# A minibinder's interface with a cupin domain protein

The target is the (S)-ureidoglycine aminohydrolase cupin domain-containing protein from Alphaproteobacteria.

Target sequence: MEIARLLHTFAGPLMALAGTMPSWRRPSAPPPPLLAGPVERTHDFPAVQPKETPYWPERSHILSGKPEQSATYIYKSPDGLFAAGIWTCQPGKFRIDFGRAEFIQLIEGVVTVTDAEGVSKTYRAGDAFVTPAGFSGTWDVVEPVKKHFTWYGPEPVW

Starting binder: SLSPEDLREAKELLATLKRLKAFIDKNMPGISFDAKEILQRLINNVEYLIANGEDDEHVIDALQDLIEQMFGNPDLQEAIRRFLAQ

Predicted structure:
Amino acid sequence: MEIARLLHTFAGPLMALAGTMPSWRRPSAPPPPLLAGPVERTHDFPAVQPKETPYWPERSHILSGKPEQSATYIYKSPDGLFAAGIWTCQPGKFRIDFGRAEFIQLIEGVVTVTDAEGVSKTYRAGDAFVTPAGFSGTWDVVEPVKKHFTWYGPEPVW
Amino acid sequence: SLSPEDLREAKELLATLKRLKAFIDKNMPGISFDAKEILQRLINNVEYLIANGEDDEHVIDALQDLIEQMFGNPDLQEAIRRFLAQ
Repeated sequence: MEIARLLHTFAGPLMALAGTMPSWRRPSAPPPPLLAGPVERTHDFPAVQPKETPYWPERSHILSGKPEQSATYIYKSPDGLFAAGIWTCQPGKFRIDFGRAEFIQLIEGVVTVTDAEGVSKTYRAGDAFVTPAGFSGTWDVVEPVKKHFTWYGPEPVW
Repeated sequence: SLSPEDLREAKELLATLKRLKAFIDKNMPGISFDAKEILQRLINNVEYLIANGEDDEHVIDALQDLIEQMFGNPDLQEAIRRFLAQ
């Protein structure tokens, strides 16, 4: 088992960071010149998602299964208010709250979405739907899901 | 499932990560989205490991990747430095 190795692997880097710099400083760079910027171009959604580090929902939100997830951001707007990407989830049921309105095109799989009043809807590959900001409920991923999504939020996130 | 020793060590790691998060929330509210995401995913993945006792190399690899991302992130590097100096 490798937990002890993980812990030992990170003790050294933590100690090195504590001793390496007298202080951190962010450079005070001038703004870049007001020259013509790069041409804006389209951003492709690849047919095969790039390799991503998997993650799971907060433990208290997992109701059943092992909903291993991944996310790839294809585009993030410079103002931090809009993003588009790919999300995947293995079978499992979990609570979820949407702080941002999200358009979802389901590419693969089956998910049953239940709202705060207990109303359920099942979506399959090819379906599209919107979760408005403030949606609270559960997702029950019945077959492994892949979705293309966009979201918009009232506050910058990057 | 995790051995008793591995479980104890995973809980110690989780506690350290949660203390770091509490420190960041109190002292660095303007930390970047990427830094917040890395740390939250680390916490969630350790909680998953504890709850499910997964022997899976897949979960361990994910934890290693996230820890590397943490040490590669300038905001988290500064947070760790300040956290250790208190």

None of these binders has been made or tested, so every structure and binding outcome here is a computed prediction.

## The binder's second and third helices

The starting binder is our template until a candidate outranks it. Its Phe71, in helix 3, rests against the target's Phe10, Pro13, Leu14 and Leu17. Should we expect the mutation F71V to leave binding intact, or change it?

Prediction: Leave it intact. Valine reaches only Leu14, while binder Leu84 picks up target Met15. The large ring seems dispensable here, but with no gain the template keeps it.

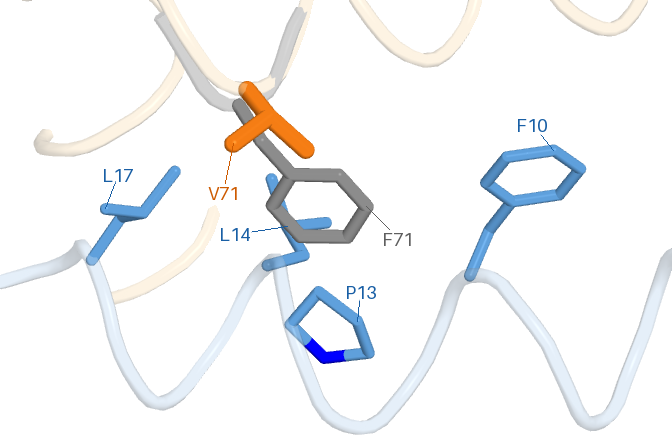
F71V beside target Phe10, Pro13, Leu14 and Leu17, with the old side chain gray, the new one orange and target residues blue. Only one of the repeated predictions is pictured each time, with dashes for its possible hydrogen bonds; the text follows the consensus of the predictions, so the two can differ.

Binder Glu37, in helix 2, only grazes target Tyr73. Does E37L improve complementarity at the interface?

Prediction: No, binding is essentially unchanged. Leucine also just brushes the tyrosine, probably burying too little surface for its hydrophobic character to pay off. Glu37 stays.

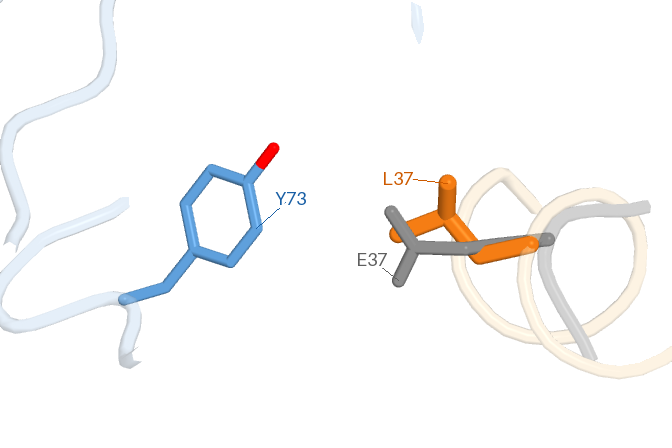
E37L and target Tyr73.

In the same helix, binder Phe33 lies against Val157 and Trp158 at the target's C-terminus. Is the candidate with F33M a worse binder than the template?

Prediction: Yes, it binds worse. Methionine holds on to Val157 but loses Trp158, and the binder shifts on the target. A flexible chain may brace this region less well than a rigid aromatic ring, and Phe33 is retained.

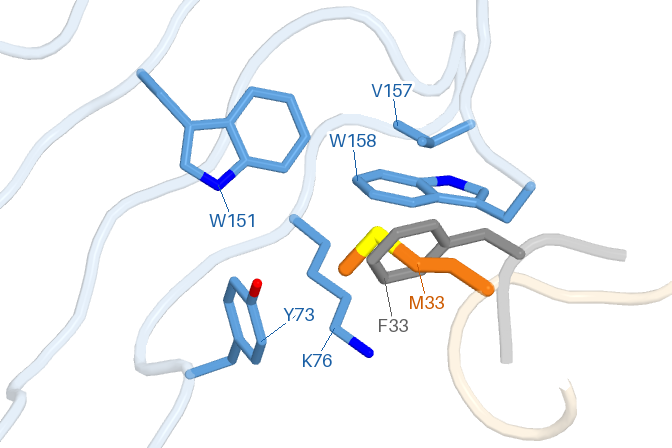
F33M among target Tyr73, Lys76, Trp151, Val157 and Trp158.

Back in helix 3, binder Leu63 touches target Leu6. Which direction does binding move with L63I?

Prediction: Upward, by a large margin, and this candidate becomes the template. Yet Ile63 makes no lasting target contact in this model, and binder Ile67 loses target Phe10, so the contacts do not explain the gain. Moving the side chain's branch closer to the backbone might change how the helix settles, but that is conjecture.

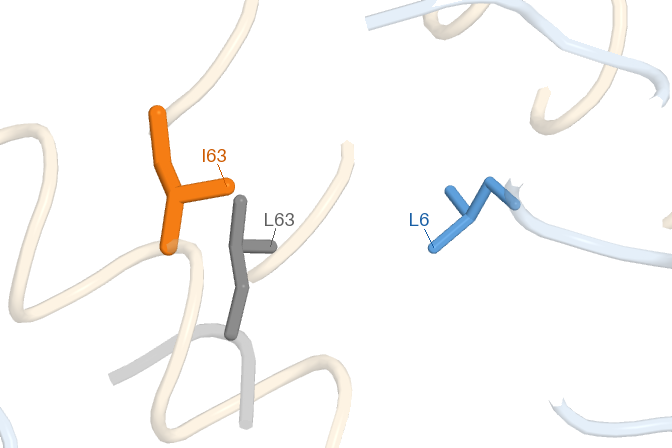
L63I and target Leu6.

## Around the target's Trp56 and Trp158

Binder Asn52, in helix 2, has no consistent partner on the target. Should we expect N52E to leave binding as it is, or change it?

Prediction: Change it, for the better. Glu52 comes just within reach of the target's Arg59 and Lys66. Both are positively charged, so a negative side chain plausibly helps through attraction at a distance, even without a settled salt bridge. N52E joins the template.

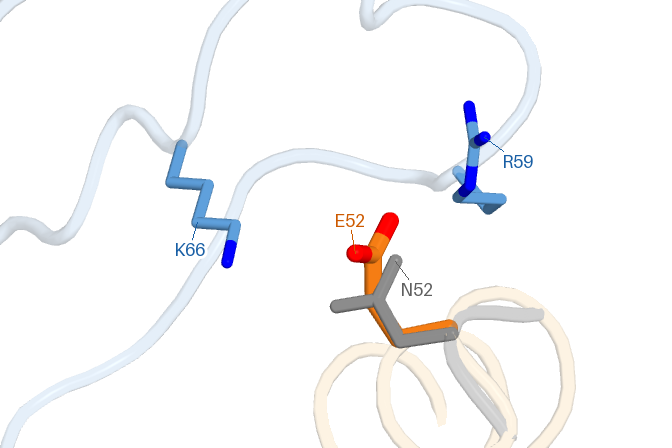
N52E near target Arg59 and Lys66, with the old binder laid onto the new pose.

Two turns earlier, binder Asn44 sits against target Pro57 and Glu58. Does N44S make the two surfaces fit better?

Prediction: No, binding worsens. Serine only skims the target's Trp56, Pro57 and Glu58, and is probably too short to fill the space asparagine occupies. A new hydrogen bond from binder Asp6 to the backbone of target Met1 does not make up the difference. Asn44 remains.

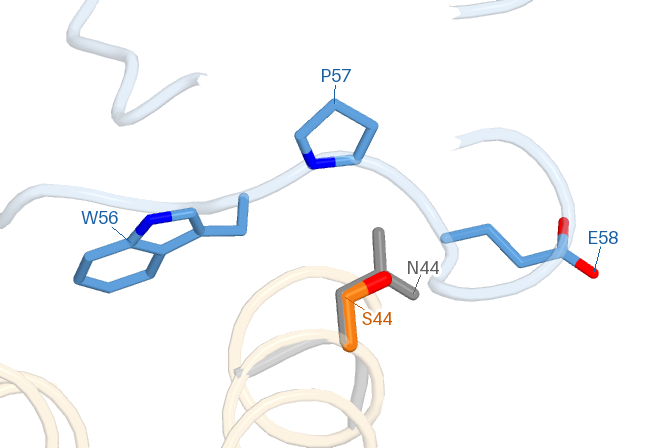
N44S beside target Trp56, Pro57 and Glu58.

Binder Asp25, in helix 1, makes no sustained contact with the target. Does D25I leave us with a worse binder than the template?

Prediction: No, it binds better, and the mutation is carried forward. Ile25 meets target Trp158, as the binder's Lys21 and Ile24 now do too. Binder Phe33 leaves the target's Tyr73, Val157 and Trp158 for Trp151. Exchanging a charge for a hydrophobic side chain appears to give the ring of Trp158 a berth along helix 1.

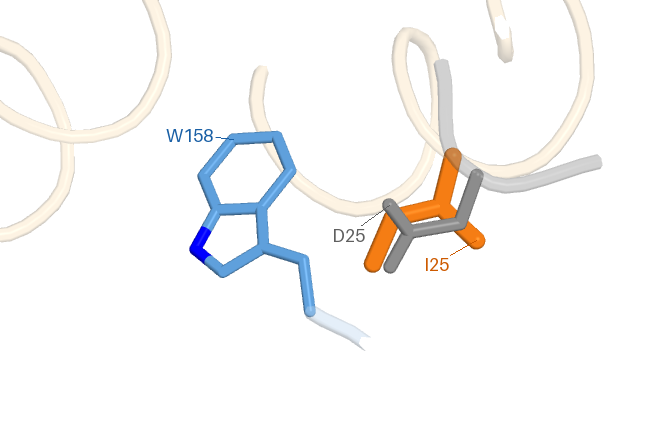
D25I and target Trp158.

In helix 3, the methyl group of binder Ala62 nestles against target Pro54. Which way does binding move with A62N?

Prediction: Downward, and steeply. Asparagine touches target Thr53 as well as Pro54, while binder His58 loses target Trp56. New contacts elsewhere, including a salt bridge from binder Glu52 to target Arg59, do not rescue the candidate. A larger, polar group likely crowds a spot where the helix runs close to the target's loop. The template keeps Ala62.

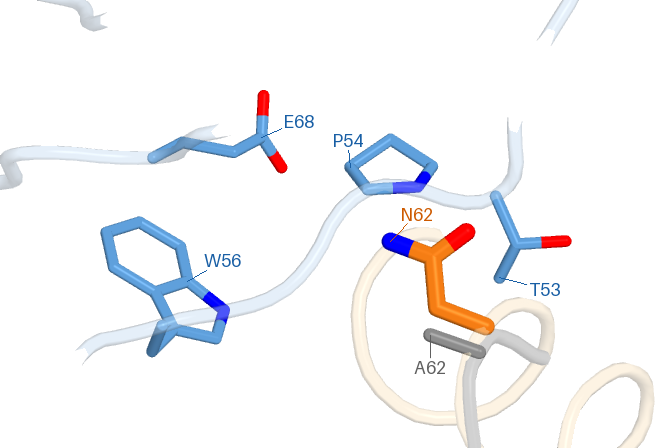
A62N among target Thr53, Pro54, Trp56 and Glu68.

Binder Glu47, in helix 2, lightly touches target Glu58 and Arg59. Should E47Q preserve binding, or alter it?

Prediction: Preserve it. Glutamine makes the same glancing contacts. With one acidic and one basic neighbor, removing the charge may give up about as much attraction as repulsion. The template is unchanged.

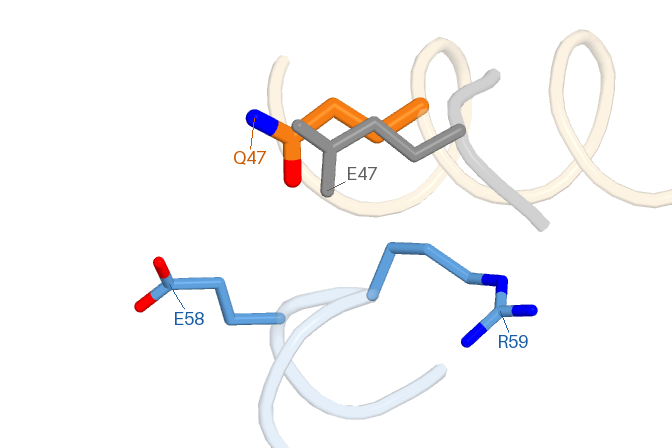
E47Q near target Glu58 and Arg59.

## The target's N-terminal helix and its loops

Binder Leu13, in helix 1, leans on Leu7 in the target's N-terminal helix. Does L13M improve their complementarity?

Prediction: No, binding stays about level. Methionine finds no stable target contact, which suggests that this particular leucine pairing contributes little. The mutation is not kept.

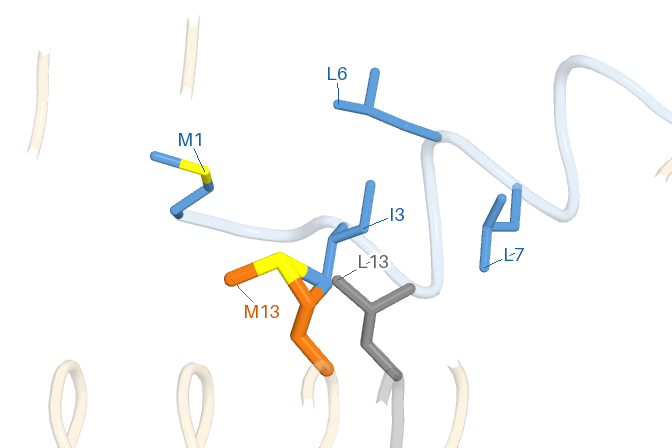
L13M with target Met1, Ile3, Leu6 and Leu7.

In the current template, Ile67 of helix 3 contacts target Leu6. Is the binder any worse after I67V?

Prediction: No, it binds about the same. Valine, one carbon smaller, only brushes target Leu6 and Phe10. Close packing at this position appears not to be essential, though Ile67 stays.

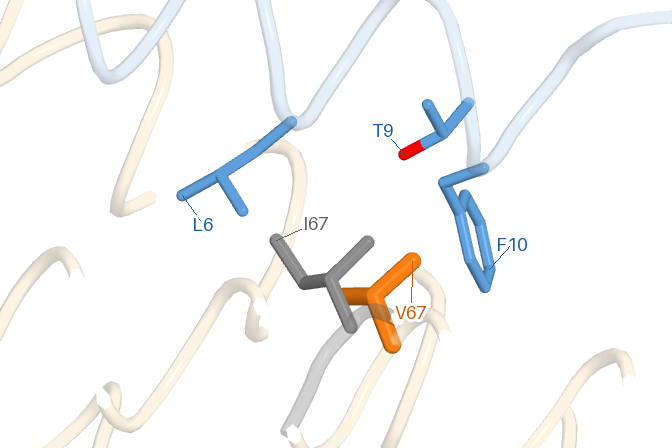
I67V beside target Leu6, Thr9 and Phe10.

Binder Tyr48, in helix 2, lies against the target's loop residues Trp56 and Ile62. Where does binding go with Y48W?

Prediction: Nowhere; it stays flat. Tryptophan keeps both partners and adds target Lys66. Either aromatic side chain seems to cover the useful surface, and the template retains tyrosine.

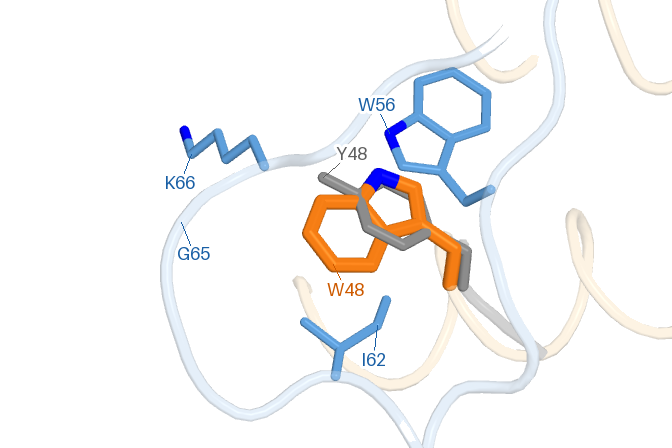
Y48W among target Trp56, Ile62, Gly65 and Lys66.

Return to binder Phe71, which now touches the target's Thr9, Phe10 and Leu14. Should we expect F71L to leave binding intact, or change it?

Prediction: Leave it intact. Leucine contacts target Pro13 instead; binder Gln77 gains target Leu17, and binder Leu17 loses target Phe10. Together with the valine candidate, this suggests a position that accepts hydrophobic groups of several sizes. Phe71 remains.

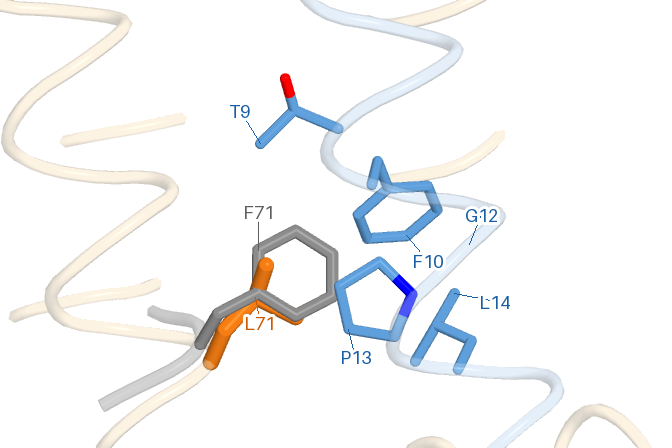
F71L with target Thr9, Phe10, Gly12, Pro13 and Leu14.

Binder Thr16, in helix 1, also rests on target Phe10. Does T16M give a better fit?

Prediction: No, binding is much the same. Methionine keeps that partner. The binder's Asp6 and Gln77 gain target Met1 and Leu17 respectively, while its Gln64 loses target Leu6. These exchanges may roughly cancel, and Thr16 stays.

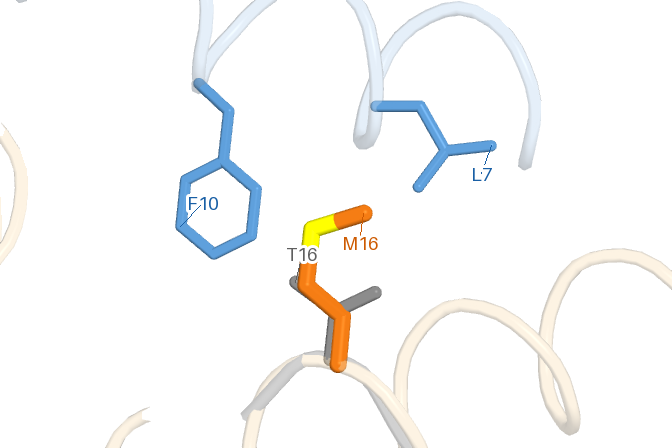
T16M near target Leu7 and Phe10.

Binder Lys36, in helix 2, lies along the target's Glu155 and Trp158, forming a salt bridge with the glutamate. Is the K36L candidate a worse binder than the template?

Prediction: Yes, it binds worse. Leucine holds neither partner. The binder's Lys21, Ile24 and Ile25 all lose Trp158 too, while its Phe33 returns to target Val157 and Trp158. Lysine's charged tip and long hydrocarbon stem may together hold the target's tail where helix 1 can reach it. Lys36 is kept.

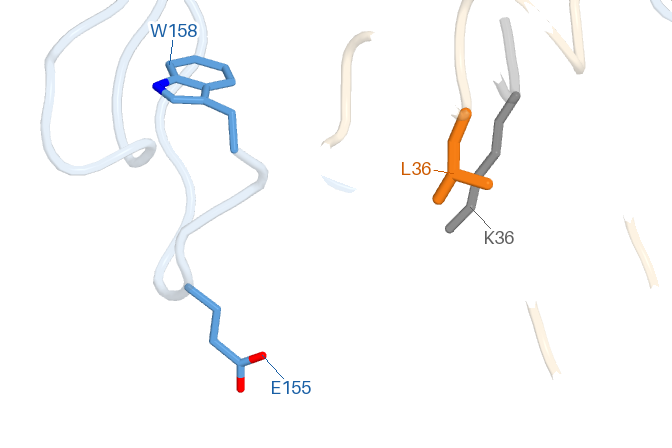
K36L beside target Glu155 and Trp158.

Binder Ala10, in helix 1, scarcely reaches target Ile3. Which direction does binding take with A10M?

Prediction: Neither; it stays about flat. Methionine does settle against Ile3, but the cost of ordering a flexible side chain may offset the added contact. The template keeps alanine.

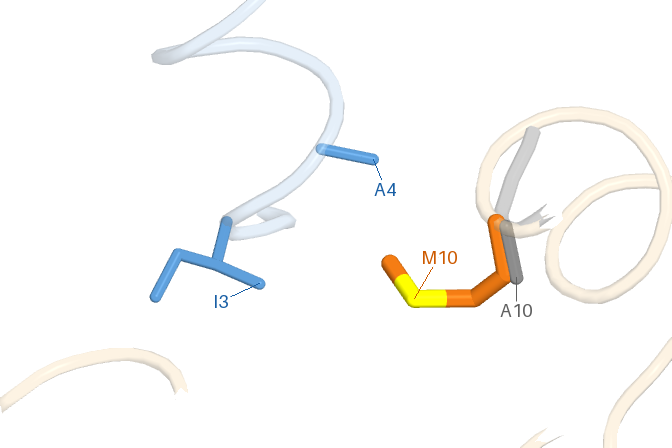
A10M with target Ile3 and Ala4.

## The whole interface

The best design carries L63I, N52E and D25I, and is predicted to bind far better than the starting binder, with a confidently modelled interface.

Final binder: SLSPEDLREAKELLATLKRLKAFIIKNMPGISFDAKEILQRLINNVEYLIAEGEDDEHVIDAIQDLIEQMFGNPDLQEAIRRFLAQ

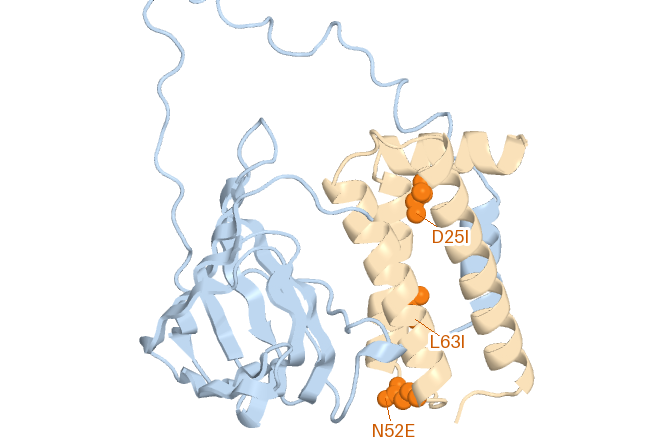
The final complex, with the target pale blue, the binder pale orange and the side chains that differ from the start as orange spheres.

So what does this target want from a binder? At its C-terminal tail, the predictions favor hydrophobic Ile25 beside target Trp158, Lys36 paired with target Glu155, and an aromatic ring at binder position 33, although that position is varied only before the tail's contacts rearrange.

Along the target's stretch from Pro54 to Lys66, they favor a small alanine at binder position 62, asparagine's reach at 44 and a negative charge at 52. Either tyrosine or tryptophan serves at 48. Near the target's N-terminal helix, they strongly prefer isoleucine to leucine at binder position 63, which touches target Leu6 in the final model, though the reason remains unclear. Binder positions 10, 13, 16, 67 and 71 tolerate the hydrophobic replacements tried.

The predictions argue against adding polar bulk at binder position 62, shortening 44, trading the ring at 33 for methionine or giving up the salt bridge at 36. They also caution against judging a mutation by added contact alone, since a side chain can touch more of the target while predicted binding stays level or falls.